Binder design against an RloB-like protein

The target was a bacterial RloB-like protein.

Target sequence: MHCLKVGRESSPRQVLKRMRCYLQKERLKSTDEAWLVVDKDQWTDPQLAELHAWAGQSQNYGFAVSNPKFEYWLLLHFEKGNGVTRSSDCNHRLRTHLPNYDKRIDPRRFTRERILDAIKRAKERDVPPCEDWPRSFGTTVYKLVESILGYSPP

Starting minibinder: MDEDFREFVLESSKGKGKKLRVFIESTKSASVFIPRKRPLKPGEEEARIELLQEVLAFAFEFFRR

Predicted starting complex, target first:
Amino acid sequence: MHCLKVGRESSPRQVLKRMRCYLQKERLKSTDEAWLVVDKDQWTDPQLAELHAWAGQSQNYGFAVSNPKFEYWLLLHFEKGNGVTRSSDCNHRLRTHLPNYDKRIDPRRFTRERILDAIKRAKERDVPPCEDWPRSFGTTVYKLVESILGYSPP
Amino acid sequence: MDEDFREFVLESSKGKGKKLRVFIESTKSASVFIPRKRPLKPGEEEARIELLQEVLAFAFEFFRR
Repeated sequence: MHCLKVGRESSPRQVLKRMRCYLQKERLKSTDEAWLVVDKDQWTDPQLAELHAWAGQSQNYGFAVSNPKFEYWLLLHFEKGNGVTRSSDCNHRLRTHLPNYDKRIDPRRFTRERILDAIKRAKERDVPPCEDWPRSFGTTVYKLVESILGYSPP
Repeated sequence: MDEDFREFVLESSKGKGKKLRVFIESTKSASVFIPRKRPLKPGEEEARIELLQEVLAFAFEFFRR
């Protein structure tokens, strides 16, 4: 039995089915938010478009994408991310800041200053701000983080 | 079933805490639920930074490919 408990597909349809089921149970209030967080390199453009379309159905829904992947968002906590041209560059450069990140991450390494720097760096690369997801290396995870923080740093 | 997500205390108040929920669906996606989002109030920033630190450590586990 090779498709029992995890769900048979990691597709937009399966992701959205689970999200919609959860939202029916929870009955979101006007101040609640629900976000999808994905790596661009794990999905095709039509798949990303389907997820983005879902996020557009309510002002309470969010969609955060890291191009190429979440490690780019992590890297922006430590450097500007210039000269990253391949997905593996994210991993190599992140390892120079966090040598053991493969095994575990120390949350204390993500200081207030570094979190604010990451937001600033992600915003600087999102010019003009994308409608949906970044087409070059960059990340919109900063929008989720701003929502959790409750403010947008300059 | 109820172990499909991790809860993080977003805010503490008299009575009930509010909880951010992060779901690991696969190595390709996660979902985050923010209850009662509101603007930052004086004195709350440090707690939200600590929350973000914990969320980052947790979220990375599912993106480790």

All structures and binding outcomes described here were computed, not measured.

The first mutant changed binder arginine 21 to lysine and arginine 36 to isoleucine, and its predicted binding was inferior to that of the starting sequence. Lys21 kept the hydrogen bond to target Tyr22 and the salt bridge to Glu26. In the loop, Ile36 lost the backbone hydrogen bond to target Asp32, and the binder shifted, pulling its Leu20 off target Ile148.

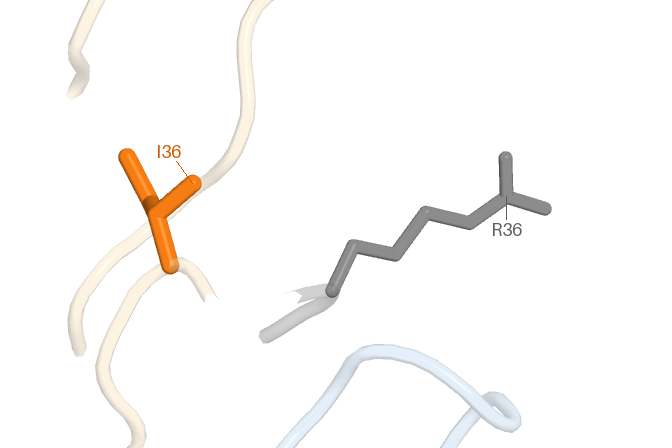
Arginine 36 to isoleucine, with the old binder overlaid on the new pose and no target residue near enough to draw; close-ups show old side chains gray, new ones orange and target residues blue. Only one of the repeated predictions is pictured each time, with dashes for its possible hydrogen bonds; only those that persist from model to model count as bonds in the text.

With leucine 40 to glutamate and glutamate 45 to alanine, modelled binding trailed the parent sequence badly, and no reliable pose emerged. Loop residue Leu40 had rested on target Gly150 and Tyr151, while Glu45, on the helix, had paired with target Arg112 and hydrogen-bonded to Tyr151. Either edit could have loosened the hold on this corner.

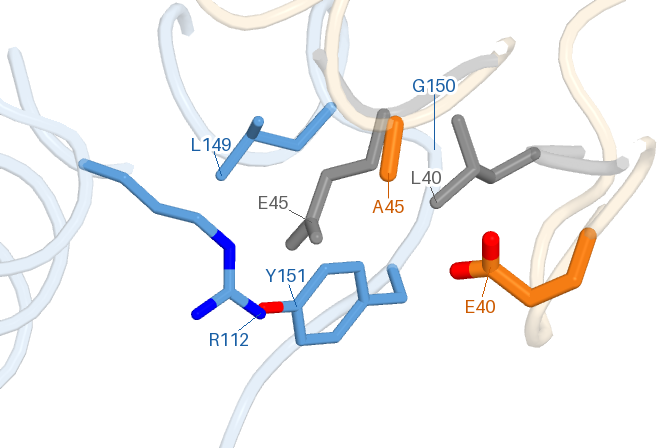
Leucine 40 to glutamate and glutamate 45 to alanine, near target Arg112, Leu149, Gly150 and Tyr151.

With alanine 30 to tryptophan and proline 39 to asparagine applied, predicted binding was greatly reduced. Trp30, on the binder's third strand, kept its backbone pairing with target Val37 and added packing against Val37 and Phe70. Asn39 gave up proline's marginal touch on target Gly150, and neighboring Leu40 lost its backbone bond there. Removing a rigid proline may have relaxed the loop, though the bulky tryptophan could also have been responsible.

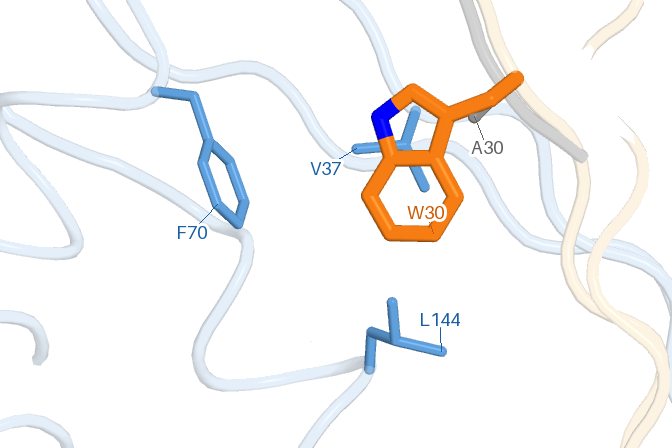
Alanine 30 to tryptophan, beside target Val37, Phe70 and Leu144.

The computed verdict on proline 39 to tyrosine with leucine 52 to serine was much weaker binding. Leu52 had projected from the helix among target Ile115, Val145, Ile148 and Leu149, a greasy patch that a small polar serine would probably fill poorly. The mutant could not be placed with confidence, and the proline edit may have contributed.

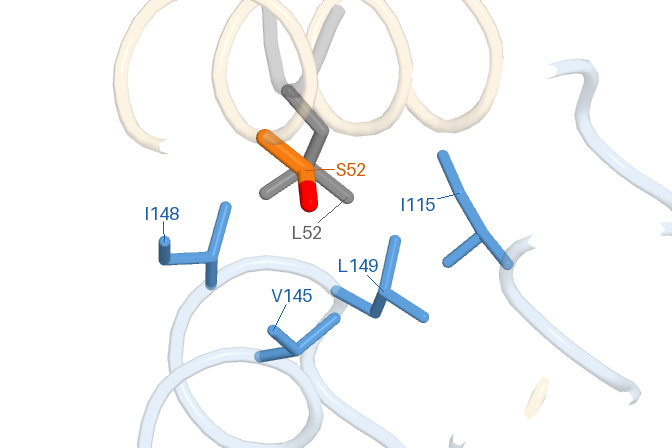
Leucine 52 to serine, among target Ile115, Val145, Ile148 and Leu149.

Next came arginine 21 to threonine and arginine 64 to phenylalanine, which sharply diminished predicted binding and left the pose uncertain. Threonine, short and neutral, could not reproduce the second strand's salt bridge to target Glu26. At the helix end, phenylalanine had no side-chain donor to replace arginine's hydrogen bond to the backbone of target Asp102.

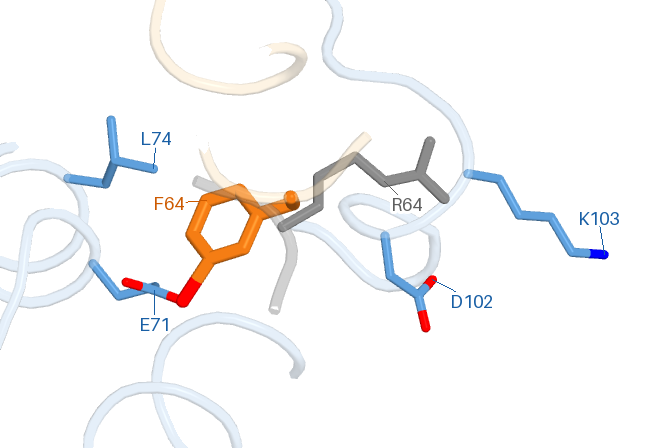
Arginine 64 to phenylalanine, near target Glu71, Leu74, Asp102 and Lys103.

Set against the parent sequence, isoleucine 34 to serine with lysine 37 to serine was far inferior in modelled binding. Ile34 had paired backbones with target Glu33 and packed against Trp35 and Ile148, while Lys37 had formed a salt bridge with that glutamate. Neither serine held a steady contact, and the binder moved, suggesting that an anchor at the strand's end had gone.

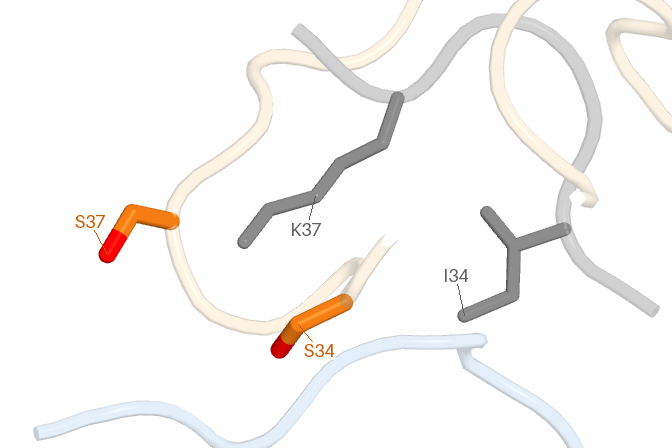
Isoleucine 34 to serine and lysine 37 to serine, with the old binder overlaid on the new pose and no target residue near enough to draw.

For phenylalanine 33 to glutamine with arginine 36 to lysine, predicted binding fell far behind the parent sequence. Phe33 had lain against target Met19, Tyr22 and Ala34, a largely nonpolar surface presumably ill suited to an amide. Neither Gln33 nor Lys36 engaged the target steadily, and the pose shifted.

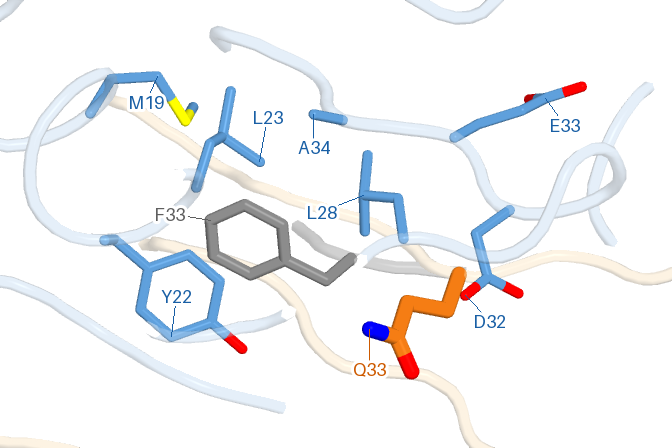
Phenylalanine 33 to glutamine, with target Met19, Tyr22, Ala34 and their neighbors.

With lysine 28 to arginine and serine 31 to tryptophan, both on the third strand, predicted binding was enhanced. Arg28 traded contacts with target Ser10 and Trp43 for salt bridges to Asp39 and Glu71. Where serine had only grazed the surface, Trp31 spread across target Val15, Leu16, Met19, Trp35, Leu36 and Trp54. Both charge pairing and nonpolar burial plausibly helped, and this mutant became the parent sequence.

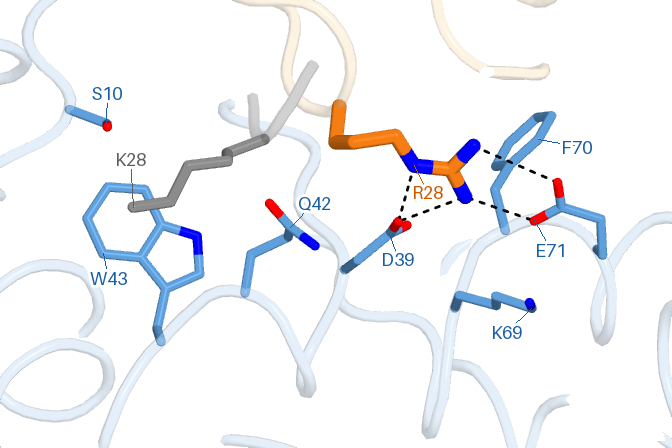
Lysine 28 to arginine, with target Ser10, Asp39, Gln42, Trp43 and Glu71.

The modelled verdict on lysine 37 to glutamate with glutamine 53 to arginine was reduced binding. Arg53 preserved the helix's hydrogen bond to the backbone of target Phe110. Glu37, however, lost the salt bridge to target Glu33 and the hydrogen bonds to Ser147, making charge reversal the likelier cause, even though binder Arg36 took over the bridge.

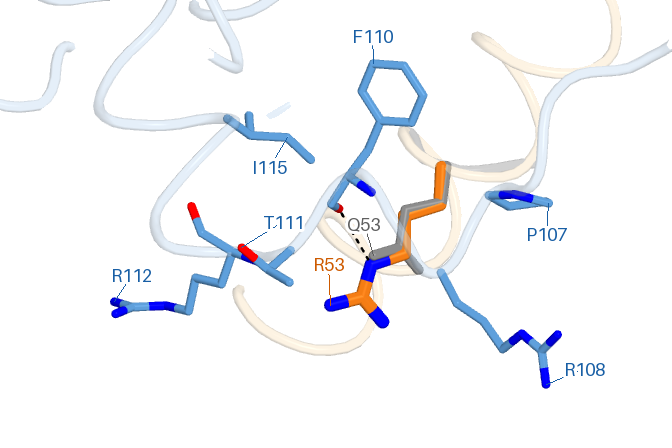
Glutamine 53 to arginine, near target Pro107, Arg108, Phe110 and Arg112.

Proline 35 to lysine with glutamine 53 to leucine diminished predicted binding. Lys35 gained a salt bridge to target Asp32, which proline had scarcely reached. Leu53 packed against target Pro107, Phe110 and Ile115 but could not donate glutamine's hydrogen bond. That lost bond, or a more flexible loop, may have outweighed the gains.

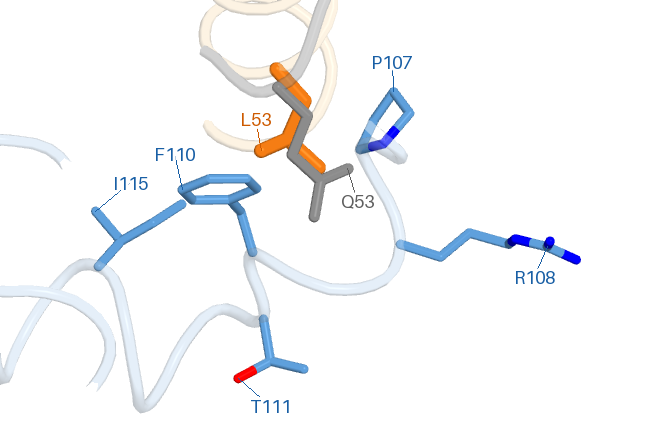
Glutamine 53 to leucine, near target Pro107, Phe110 and Ile115.

Arginine 28 to tyrosine with arginine 48 to lysine was indistinguishable from the parent sequence in computed binding and was not kept. Tyr28 replaced the salt bridges with packing on target Ser10 and Trp43 and a backbone bond to Asp39, while binder Arg65 picked up bridges to target Asp39 and Asp41. Lys48 still bonded to the backbone of target Ile148 and Leu149. Charge at binder position 28 therefore seemed dispensable when other contacts compensated.

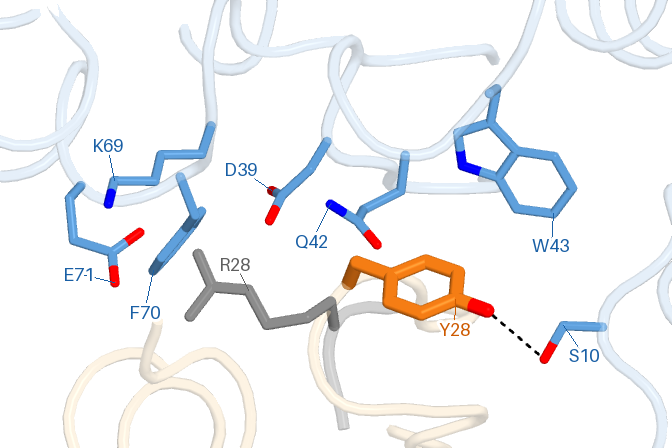
Arginine 28 to tyrosine, with target Ser10, Asp39, Gln42, Trp43 and Glu71.

Predicted binding for isoleucine 34 to tyrosine with arginine 36 to alanine lagged far behind the parent sequence. Tyr34 hydrogen-bonded to target Glu33 and Ser147 but left Trp35, and Ala36 lost the bond to target Asp32. The pose shifted and binder Lys37 came off target Ser147, perhaps displaced by the larger ring.

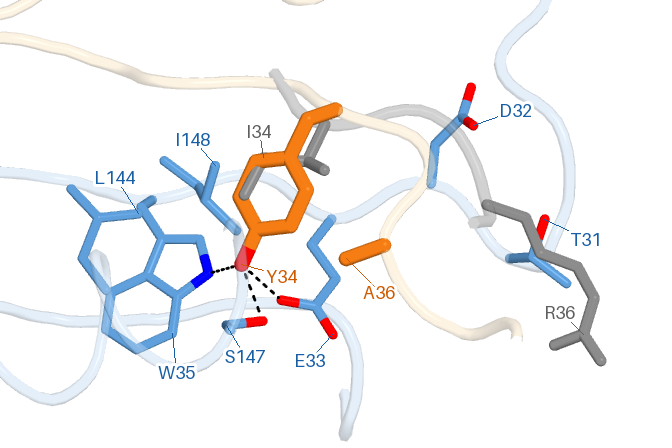
Isoleucine 34 to tyrosine and arginine 36 to alanine, near target Asp32, Glu33, Trp35, Ser147 and Ile148.

With leucine 20 to valine and isoleucine 34 to serine, expected binding was greatly reduced. Both original side chains had packed on target Ile148, and neither shorter replacement did. Ser34 kept its backbone bond to target Glu33, yet the binder moved, suggesting that strand pairing needed nonpolar support.

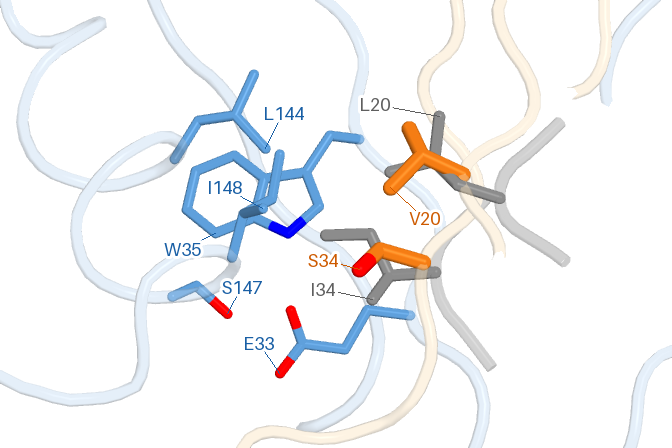
Leucine 20 to valine and isoleucine 34 to serine, near target Glu33, Trp35 and Ile148.

The predicted verdict on arginine 28 to glutamine with leucine 40 to phenylalanine was much poorer binding. Gln28 contacted target Gln42 and Trp43 but lost both salt bridges, without the compensation at target Asp39 seen in the tyrosine mutant. Phe40 packed on target Tyr151 as leucine had. The contacts only partly explained so large a drop.

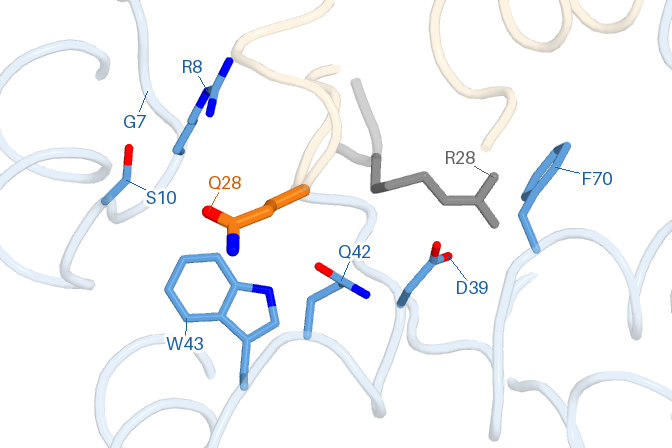
Arginine 28 to glutamine, near target Ser10, Asp39, Gln42 and Trp43.

Two helix edits, leucine 51 to phenylalanine and leucine 56 to methionine, enhanced modelled binding. Phe51 had no steady contact, where leucine had brushed target Ile148. Met56 left target Phe70, kept Leu74 and Phe110, and reached Trp73, His77 and Ile115. Its longer, flexible chain probably fitted this aromatic-lined pocket better, though an indirect effect of Phe51 remained possible. This mutant became the parent sequence.

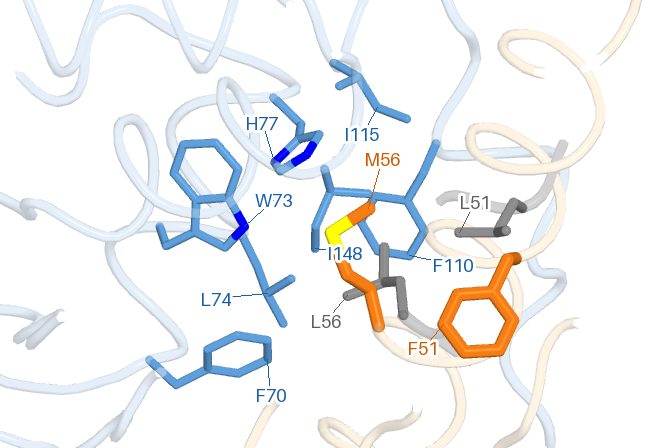
Leucine 51 to phenylalanine and leucine 56 to methionine, with target Phe70, Trp73, Leu74, His77, Phe110, Ile115 and Ile148.

Arginine 21 to lysine with arginine 36 to isoleucine, now set against this parent sequence, was far inferior in predicted binding. Lys21 again kept its bridge to target Glu26, while Ile36 lost the hold on target Thr31 and Asp32, and binder Leu20 again left target Ile148. This pointed toward position 36, although the two edits were never separated.

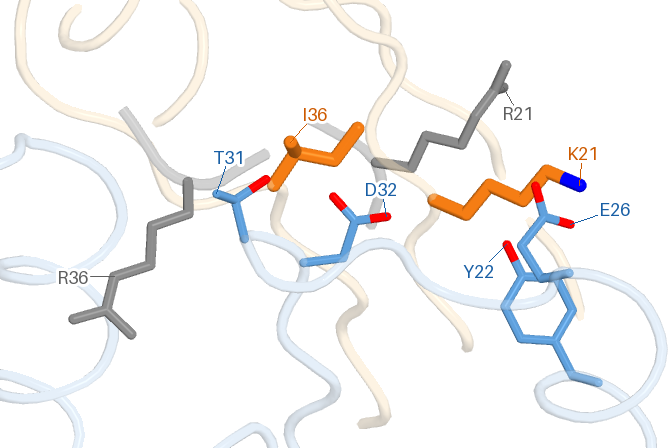
Arginine 21 to lysine and arginine 36 to isoleucine, with the old binder overlaid on the new pose near target Tyr22, Glu26, Thr31 and Asp32.

The best design carried Arg28, Trp31, Phe51 and Met56. Its predicted binding was far better than the start's, with a confidently modelled interface.

Final sequence: MDEDFREFVLESSKGKGKKLRVFIESTRSAWVFIPRKRPLKPGEEEARIEFLQEVMAFAFEFFRR

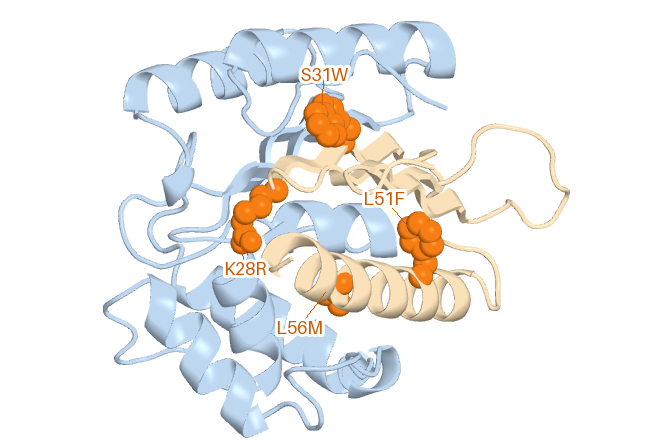
The final complex, with the target pale blue, the binder pale orange and side chains differing from the start as orange spheres.

The predictions favored a binder strand paired with target residues 33 to 37, carrying aromatic side chains at binder positions 31 and 33 against target Met19 and Tyr22. Target Ile148 was best covered by binder Leu20, Ile34 and Leu52. Along the helix, the preferred design placed flexible, nonpolar Met56 toward target Trp73 and Phe110, and retained Phe60 against target Leu74. Around this core it kept complementary charges, with binder Arg21 facing target Glu26, Glu45 facing Arg112, and Arg28 facing Asp39 and Glu71, where a well-packed tyrosine was also tolerated.

Because edits came in pairs, the cautions remained inferences. The predictions disfavored small or polar replacements at binder positions 33, 34 and 52, extra bulk at 30 and 34, an acid at 37 or 40, and removal of Gln53, Arg36 or the loop prolines at 35 and 39.